Biochemist: Our starting design is a 65-residue minibinder against a fungal E2 ubiquitin-conjugating enzyme.

Target: MLSAEYISPAAIKRLSKEIQTIQTTPLEGIKLIVNDDNICDVQAWIYGPEGTPYEKGHFRVKLIMSPDFPNTPPKCYFQTKIFHPNVSSTGEVCVNTLKKDWNPDHGIAHILLTVKCLLIYPNPESALNEEAGKLLLERYDDYAKHAKLMTSIHAKKGDEPAAPVSTETVKKVEKKTDKKKKTLKRL

Starting binder: MPSSSSRRKRPSRARRKAIIRLWRKAQDPLIVFLLKNGNNPDAGALIRQRLQEFQEAIREARKRQ

Predicted complex (target, then binder):
């Protein structure tokens, strides 16, 4: 874990601004996880898009900043096990896919949205998981069943942390609104 | 259903290429769309519709060659 000491102060400032933007205007189906003690420790929950084999899944990902961020994209690792053609057995998302359309002006939101896009439309030509890539092309229903099974086993909702935003005072407020929501399901 | 239709047993390469083209064709516009609409909650329905159309196209390509 060398990212904070490895990237320039200017890159850290830019990363801080990107994080604040995502927290203010959240990406649909993506929940950023910020480490106040190490801003370069960027993680997120990506929710499996509806209509895909990953639907209802909660996938944790971690971004590892490159030494010359933002000139090259961060690496991205799934911390949650997933059966996907473009994700390696160690969770790494295919680097060539992340680099293909990287534009420094897009920032980490681009990486997160690219990963979401891969959940919707896997790339069969850049298969890091050859079994998944072969099934995707040749026996889609078997690919989908396997991916859905792995999602139900490993991407369960129960491990998701409570809040992505500041952890101190906001928790009290959200607890109260949660209780109000629960009492209104009656009709 | 005549048994001579089994003559088409071979074809997985042509079908594979057709399917790869469908995946490529679908993916680039989605990335652009998501970058412009990543915080739009209404985008999910459109994405679901496009995914259904794409899955149907994949099934059709599997049936042919």
């Amino acid at each position: 874990m060398l990212s904070a000491e490895y990237i320039s102060p200017a890159a850290i400032k830019r990363l801080s601004k990107e994080i604040q933007t995502i927290q203010t205007t959240p990406l649909e189906g993506i929940k950023l996880i910020v480490n106040d003690d190490n801003i370069c420790d960027v993680q997120a929950w990506i929710y499996g898009p509806e209509g895909t084999p990953y639907e209802k899944g909660h996938f944790r990902v971690k971004l590892i900043m490159s030494p010359d961020f933002p000139n090259t994209p961060p690496k991205c690792y799934f911390q949650t096990k997933i059966f996907h053609p473009n994700v390696s057995s160690t969770g790494e998302v295919c680097v060539n896919t992340l680099k293909k359309d990287w534009n420094p002006d897009h920032g980490i939101a681009h990486i997160l949205l690219t990963v979401k896009c891969l959940l919707i439309y896997p790339n069969p030509e850049s298969a890091l998981n050859e079994e998944a890539g072969k099934l995707l092309l040749e026996r889609y229903d078997d690919y989908a069943k396997h991916a859905k099974l792995m999602t139900s086993i490993h991407a369960k909702k129960g491990d998701e942390p409570a809040a992505p935003v500041s952890t101190e005072t906001v928790k009290k407020v959200e607890k109260k609104t949660d209780k109000k929501k629960k009492t209104l399901k009656r009709l | 259903m005549p048994s001579s239709s089994s003559r088409r047993k071979r074809p997985s390469r042509a079908r594979r290429k057709a399917i790869i083209r469908l995946w490529r064709k679908a993916q680039d516009p989605l990335i652009v769309f998501l970058l412009k609409n990543g915080n739009n909650p209404d985008a999910g329905a459109l994405i679901r519709q496009r995914l259904q159309e794409f899955q149907e196209a994949i099934r059709e390509a599997r049936k042919r060659q």

How does it sit?

Structural biologist: It has no reliable placement on the enzyme. All structures and binding effects here are model predictions, with no assay behind them. Each variant is compared with the reference, meaning the best design so far.

Biochemist: What do the binder substitutions R8N and Q27R do?

Structural biologist: Arg8 lies in a loop and Gln27 in helix 1, neither with assignable contacts. The variant is a far better predicted binder and becomes the reference. Arg27 rests against target Tyr121 and Asn123, hydrogen-bonding to Asn123 and the Pro122 backbone, while Asn8 makes no lasting contact. Arginine's reach and hydrogen-bond donors plausibly suit this loop, though neither substitution is isolated.

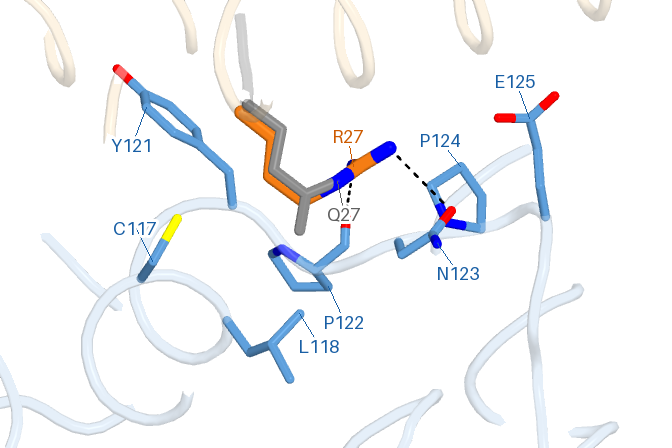
Q27R beside target Tyr121, Pro122 and Asn123, with the old side chain gray, the new one orange and target residues blue. These views use one predicted model apiece and draw its polar contacts as dashes; the text goes by what most predictions agree on, which may be fewer bonds.

Biochemist: What about R59L, in helix 2?

Structural biologist: Arg59 forms a salt bridge with target Asp141. The substitution is predicted to be severely damaging. The binder loses its defined placement, perhaps because leucine cannot pair with the carboxylate.

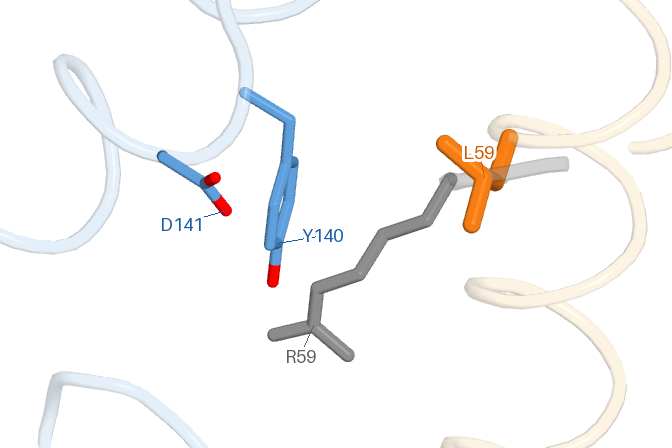
R59L near target Tyr140 and Asp141.

Biochemist: And I20M, in helix 1?

Structural biologist: Ile20 lies against target Glu125 and Leu137. This variant is predicted to bind much worse. No dependable arrangement emerges, suggesting that flexible methionine, though also hydrophobic, cannot reproduce the fit of branched isoleucine.

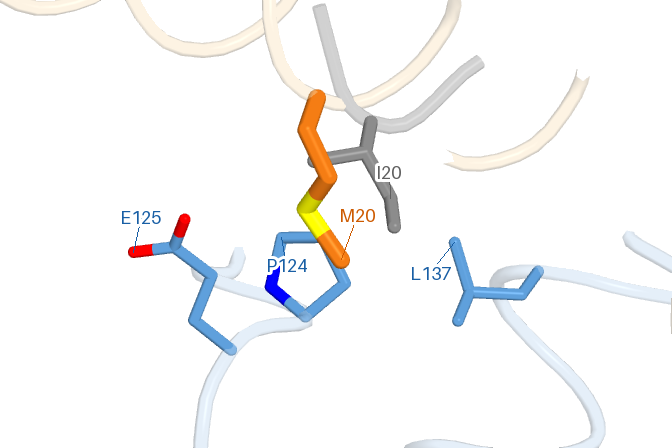
I20M near target Pro124, Glu125 and Leu137.

Biochemist: How do I31L and L34V fare together?

Structural biologist: In helix 1, Ile31 touches target Leu113 and Thr114, and Leu34 touches target Leu113 and Cys117. The pair underperforms badly in silico. Leu31 now meets target Cys117, while Val34 keeps only Leu113, which binder Leu35 also reaches. Binder Arg27 loses its hydrogen bonds and approaches the like-charged target Lys100. Altered packing may therefore disturb polar contacts along the helix.

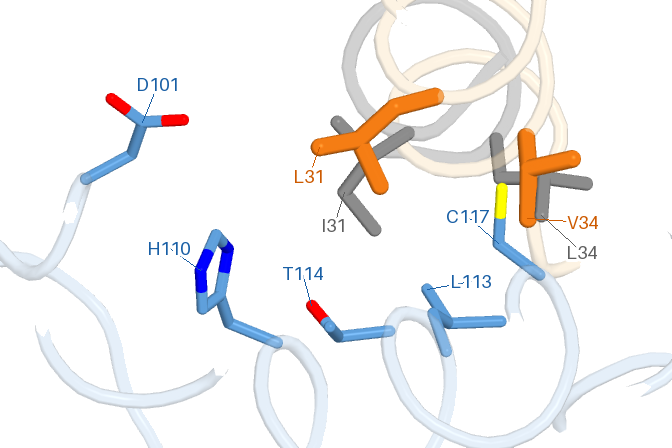
I31L and L34V near target Leu113, Thr114 and Cys117.

Biochemist: What happens with R27Q and L35I?

Structural biologist: Arg27 engages target Tyr121 through Asn123, and Leu35, also in helix 1, contacts target His106 and His110. The combination is a far poorer predicted binder. Ile35 keeps the histidine contacts. Gln27 touches target Tyr121 and hydrogen-bonds to its backbone, but the bonds to Pro122 and Asn123 disappear, and binder Leu51 leaves target Ile120. Losing arginine is the likelier cause, although L35I may contribute.

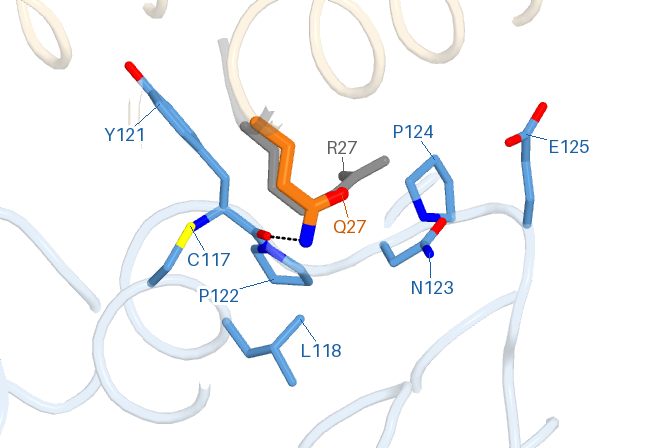
R27Q beside target Tyr121, Pro122 and Asn123.

Biochemist: And shortening a side chain with Q55N?

Structural biologist: Gln55, in helix 2, leans on target Tyr140 and hydrogen-bonds to it and to the Gly51 backbone. The substitution is predicted to be tolerated, with essentially no change, so the reference stays. The binder sits differently, and Asn55 has no stable partner. The new arrangement may compensate for the lost bonds.

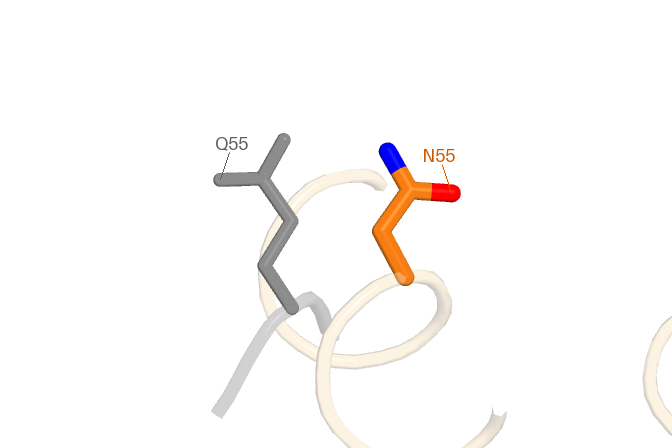
Q55N, with the old binder overlaid on the new pose and no target residue close enough to draw.

Biochemist: What does R7N do?

Structural biologist: Arg7 is a loop residue with no persistent target contact. The variant is predicted to bind far better and becomes the reference, adding R7N to R8N and Q27R. Asn7 has no persistent contact either, so the contacts leave this gain unexplained.

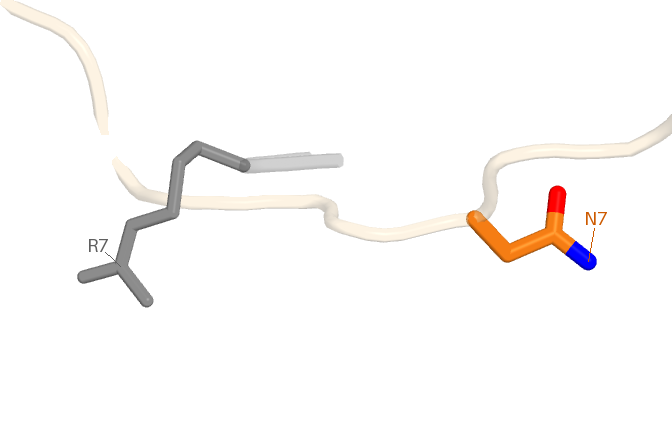
R7N, with the old binder overlaid on the new pose and no target residue within drawing range.

Biochemist: How about A26G with R27K?

Structural biologist: Both helix 1 residues touch target Tyr121, and Arg27 also bonds to target Pro122 and Asn123. Together the substitutions are predicted to impair binding greatly. The binder no longer finds a convincing position. Glycine removes a methyl group and tends to loosen helices, while lysine keeps the charge without arginine's broad hydrogen-bonding group. Either could matter.

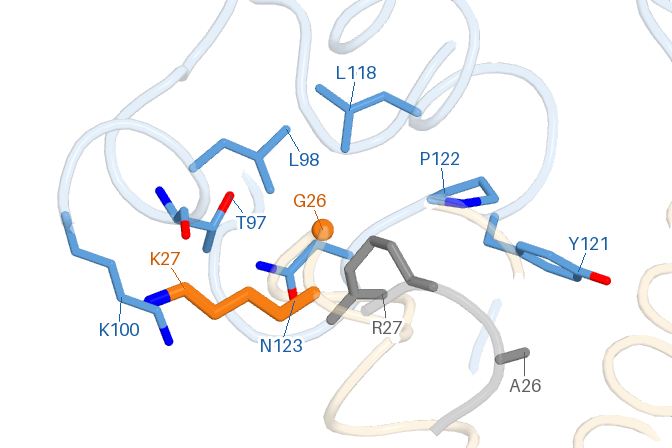
A26G and R27K, with the variant overlaid on the earlier pose, near target Lys100, Tyr121, Pro122 and Asn123.

Biochemist: And L30Q with R59V?

Structural biologist: Leu30, in helix 1, nestles against target Cys117, Ile120 and Tyr121, while Arg59 pairs with target Asp141. This is a much poorer predicted binder. Gln30 loses Ile120, Val59 has no steady partner, and binder Ile31 trades target Leu113 for Cys117. A polar amide on a hydrophobic patch and a missing salt bridge are both plausible costs.

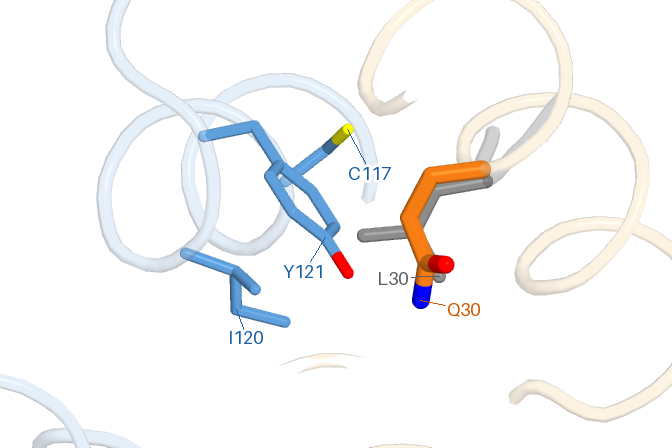
L30Q near target Cys117, Ile120 and Tyr121.

Biochemist: W23Y exchanges one aromatic for another. What follows?

Structural biologist: Trp23, in helix 1, spans target Tyr121, Pro122, Pro124, Leu136 and Tyr140. The variant underperforms in silico. The binder repositions, leaving Tyr23 without a lasting contact. The smaller, more polar ring probably cannot cover this surface as the indole does.

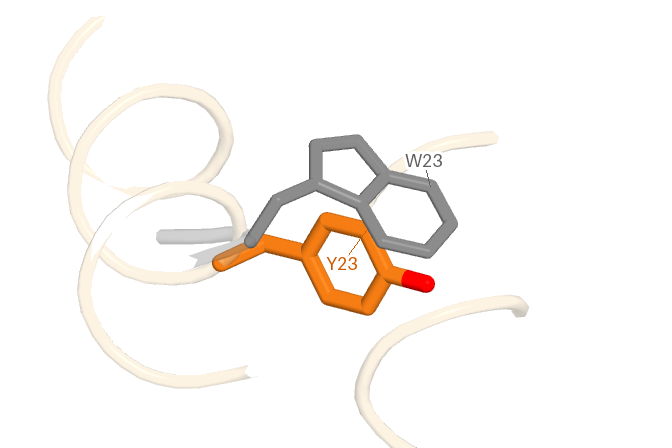
W23Y, with the old binder superimposed on the new pose and no target residue near enough to show.

Biochemist: What if Q55N and R59L are combined?

Structural biologist: Gln55 bonds to target Gly51 and Tyr140, and Arg59 to target Asp141. The pair is predicted to be highly damaging. The binder sits differently, with neither new residue engaged. That fits the result for R59L alone, though the reference has since changed.

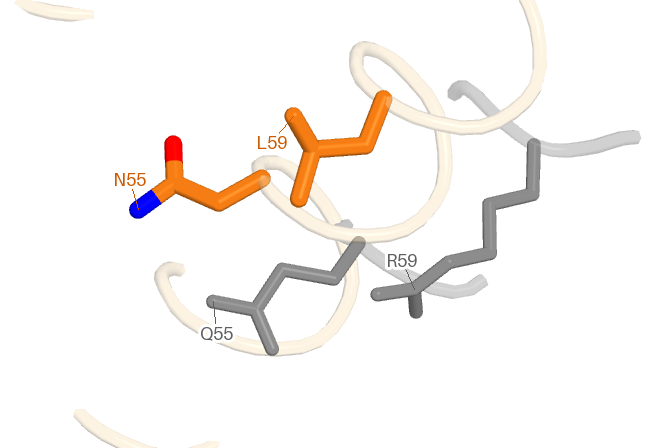
Q55N and R59L, with the old binder overlaid on the new pose and no target residue close enough to draw.

Biochemist: And R24I, in helix 1?

Structural biologist: Arg24 makes a salt bridge with target Glu125. With isoleucine, the design is predicted to bind far worse. Its placement changes and Ile24 has no stable contact, suggesting that the charge pair helps orient this reference.

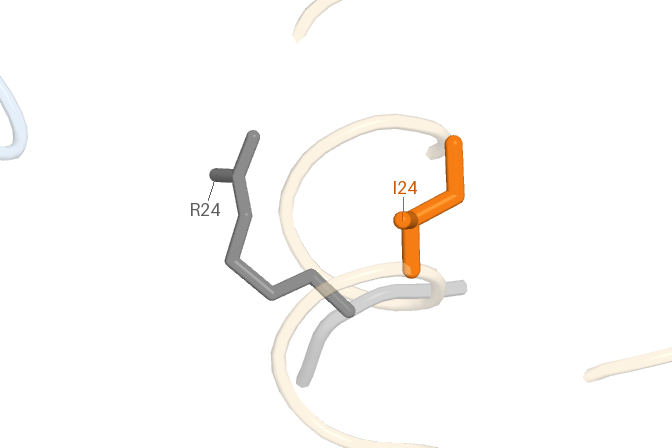
R24I, with the old binder superimposed on the new pose and no target residue within drawing range.

Biochemist: What about N39Y?

Structural biologist: Asn39, in the loop between the helices, touches target Thr25. The substitution is predicted to impair binding severely. No trustworthy placement remains, possibly because the ring is too bulky here or distorts the turn.

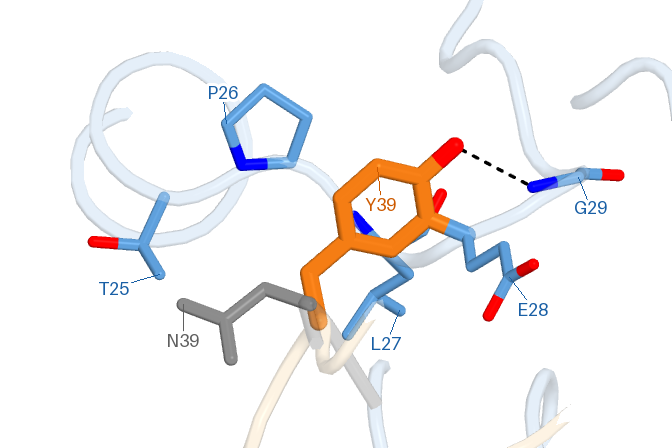
N39Y beside target Thr25 through Gly29.

Biochemist: And I31L with N39S?

Structural biologist: Ile31 contacts target Leu113 and Thr114, and Asn39 contacts target Thr25. The variant outperforms the reference in silico, so both substitutions carry forward. Leu31 lies against target Thr114 and Cys117, and Ser39 hydrogen-bonds to the backbone of target Pro26. A small hydroxyl may suit that loop, but neither substitution can take sole credit. The earlier loss with I31L may reflect its partner, L34V, or the different background.

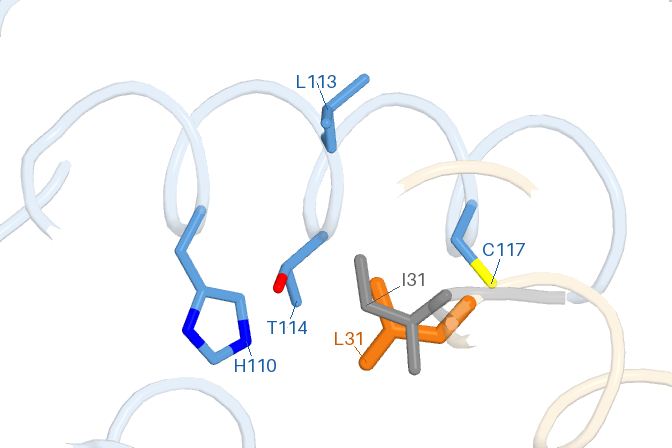
I31L near target Leu113, Thr114 and Cys117.

Biochemist: What do P2T and G44D do?

Structural biologist: Neither Pro2, in a loop, nor Gly44, in helix 2, steadily touches the target. The pair is predicted to be tolerated, performing about the same, and is not kept. Thr2 stays unengaged. Asp44 forms a salt bridge with target Lys116 but approaches target Glu28, so attraction and repulsion may cancel. Binder Leu34 also gains contact with Lys116, and binder Pro41 with Glu28.

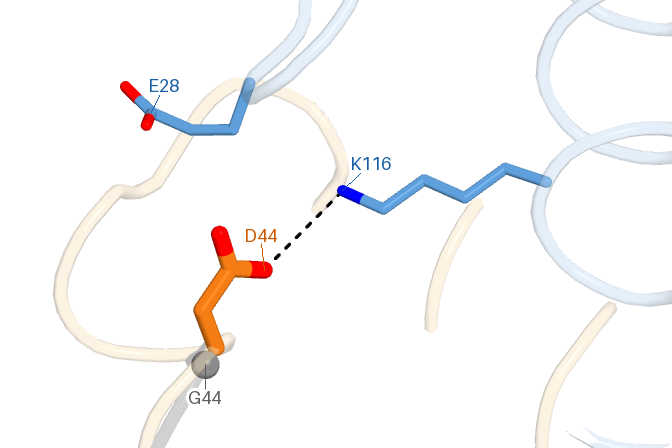
G44D near target Glu28 and Lys116.

Biochemist: Which design is best overall?

Structural biologist: The one carrying R7N, R8N, Q27R, I31L and N39S. It is a far better predicted binder than the start, with a confidently modelled interface.

Final binder: MPSSSSNNKRPSRARRKAIIRLWRKARDPLLVFLLKNGSNPDAGALIRQRLQEFQEAIREARKRQ

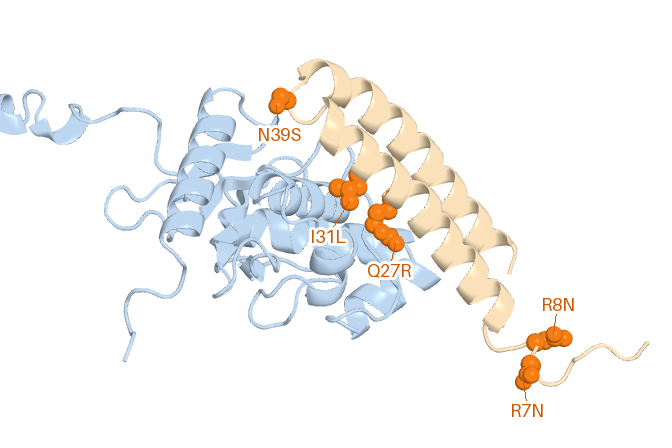
The final complex, with the target pale blue, the binder pale orange and side chains that differ from the start as orange spheres.

Biochemist: So what does this target want from a binder?

Structural biologist: The predictions favor hydrophobic coverage around target Tyr121 and the preceding helix. The binder supplies a large aromatic at Trp23, a small side chain at Ala26, and leucines at 30, 31, 34 and 35, while branched Ile20 covers target Leu137. Binder Ile47, Leu51, Phe54 and Ile58 add packing from helix 2, though no variant tests them.

Around that core, they favor binder Arg27 for hydrogen bonding to the target's Pro122 backbone, Arg59 opposite target Asp141, and a small polar residue at 39. Binder Arg24 is worth keeping, although its salt bridge is not among the final contacts. Binder Asp28 and Arg48 make untested salt bridges with target Lys100 and Glu50, respectively. Away from the interface, asparagine is favored over arginine at binder position 7.

The predictions argue against replacing Arg24 or Arg59 with hydrophobic residues, shrinking Trp23, or placing methionine at 20 or a bulky ring at 39. Less directly, paired substitutions caution against replacing Arg27, making Leu30 polar or shortening Leu34.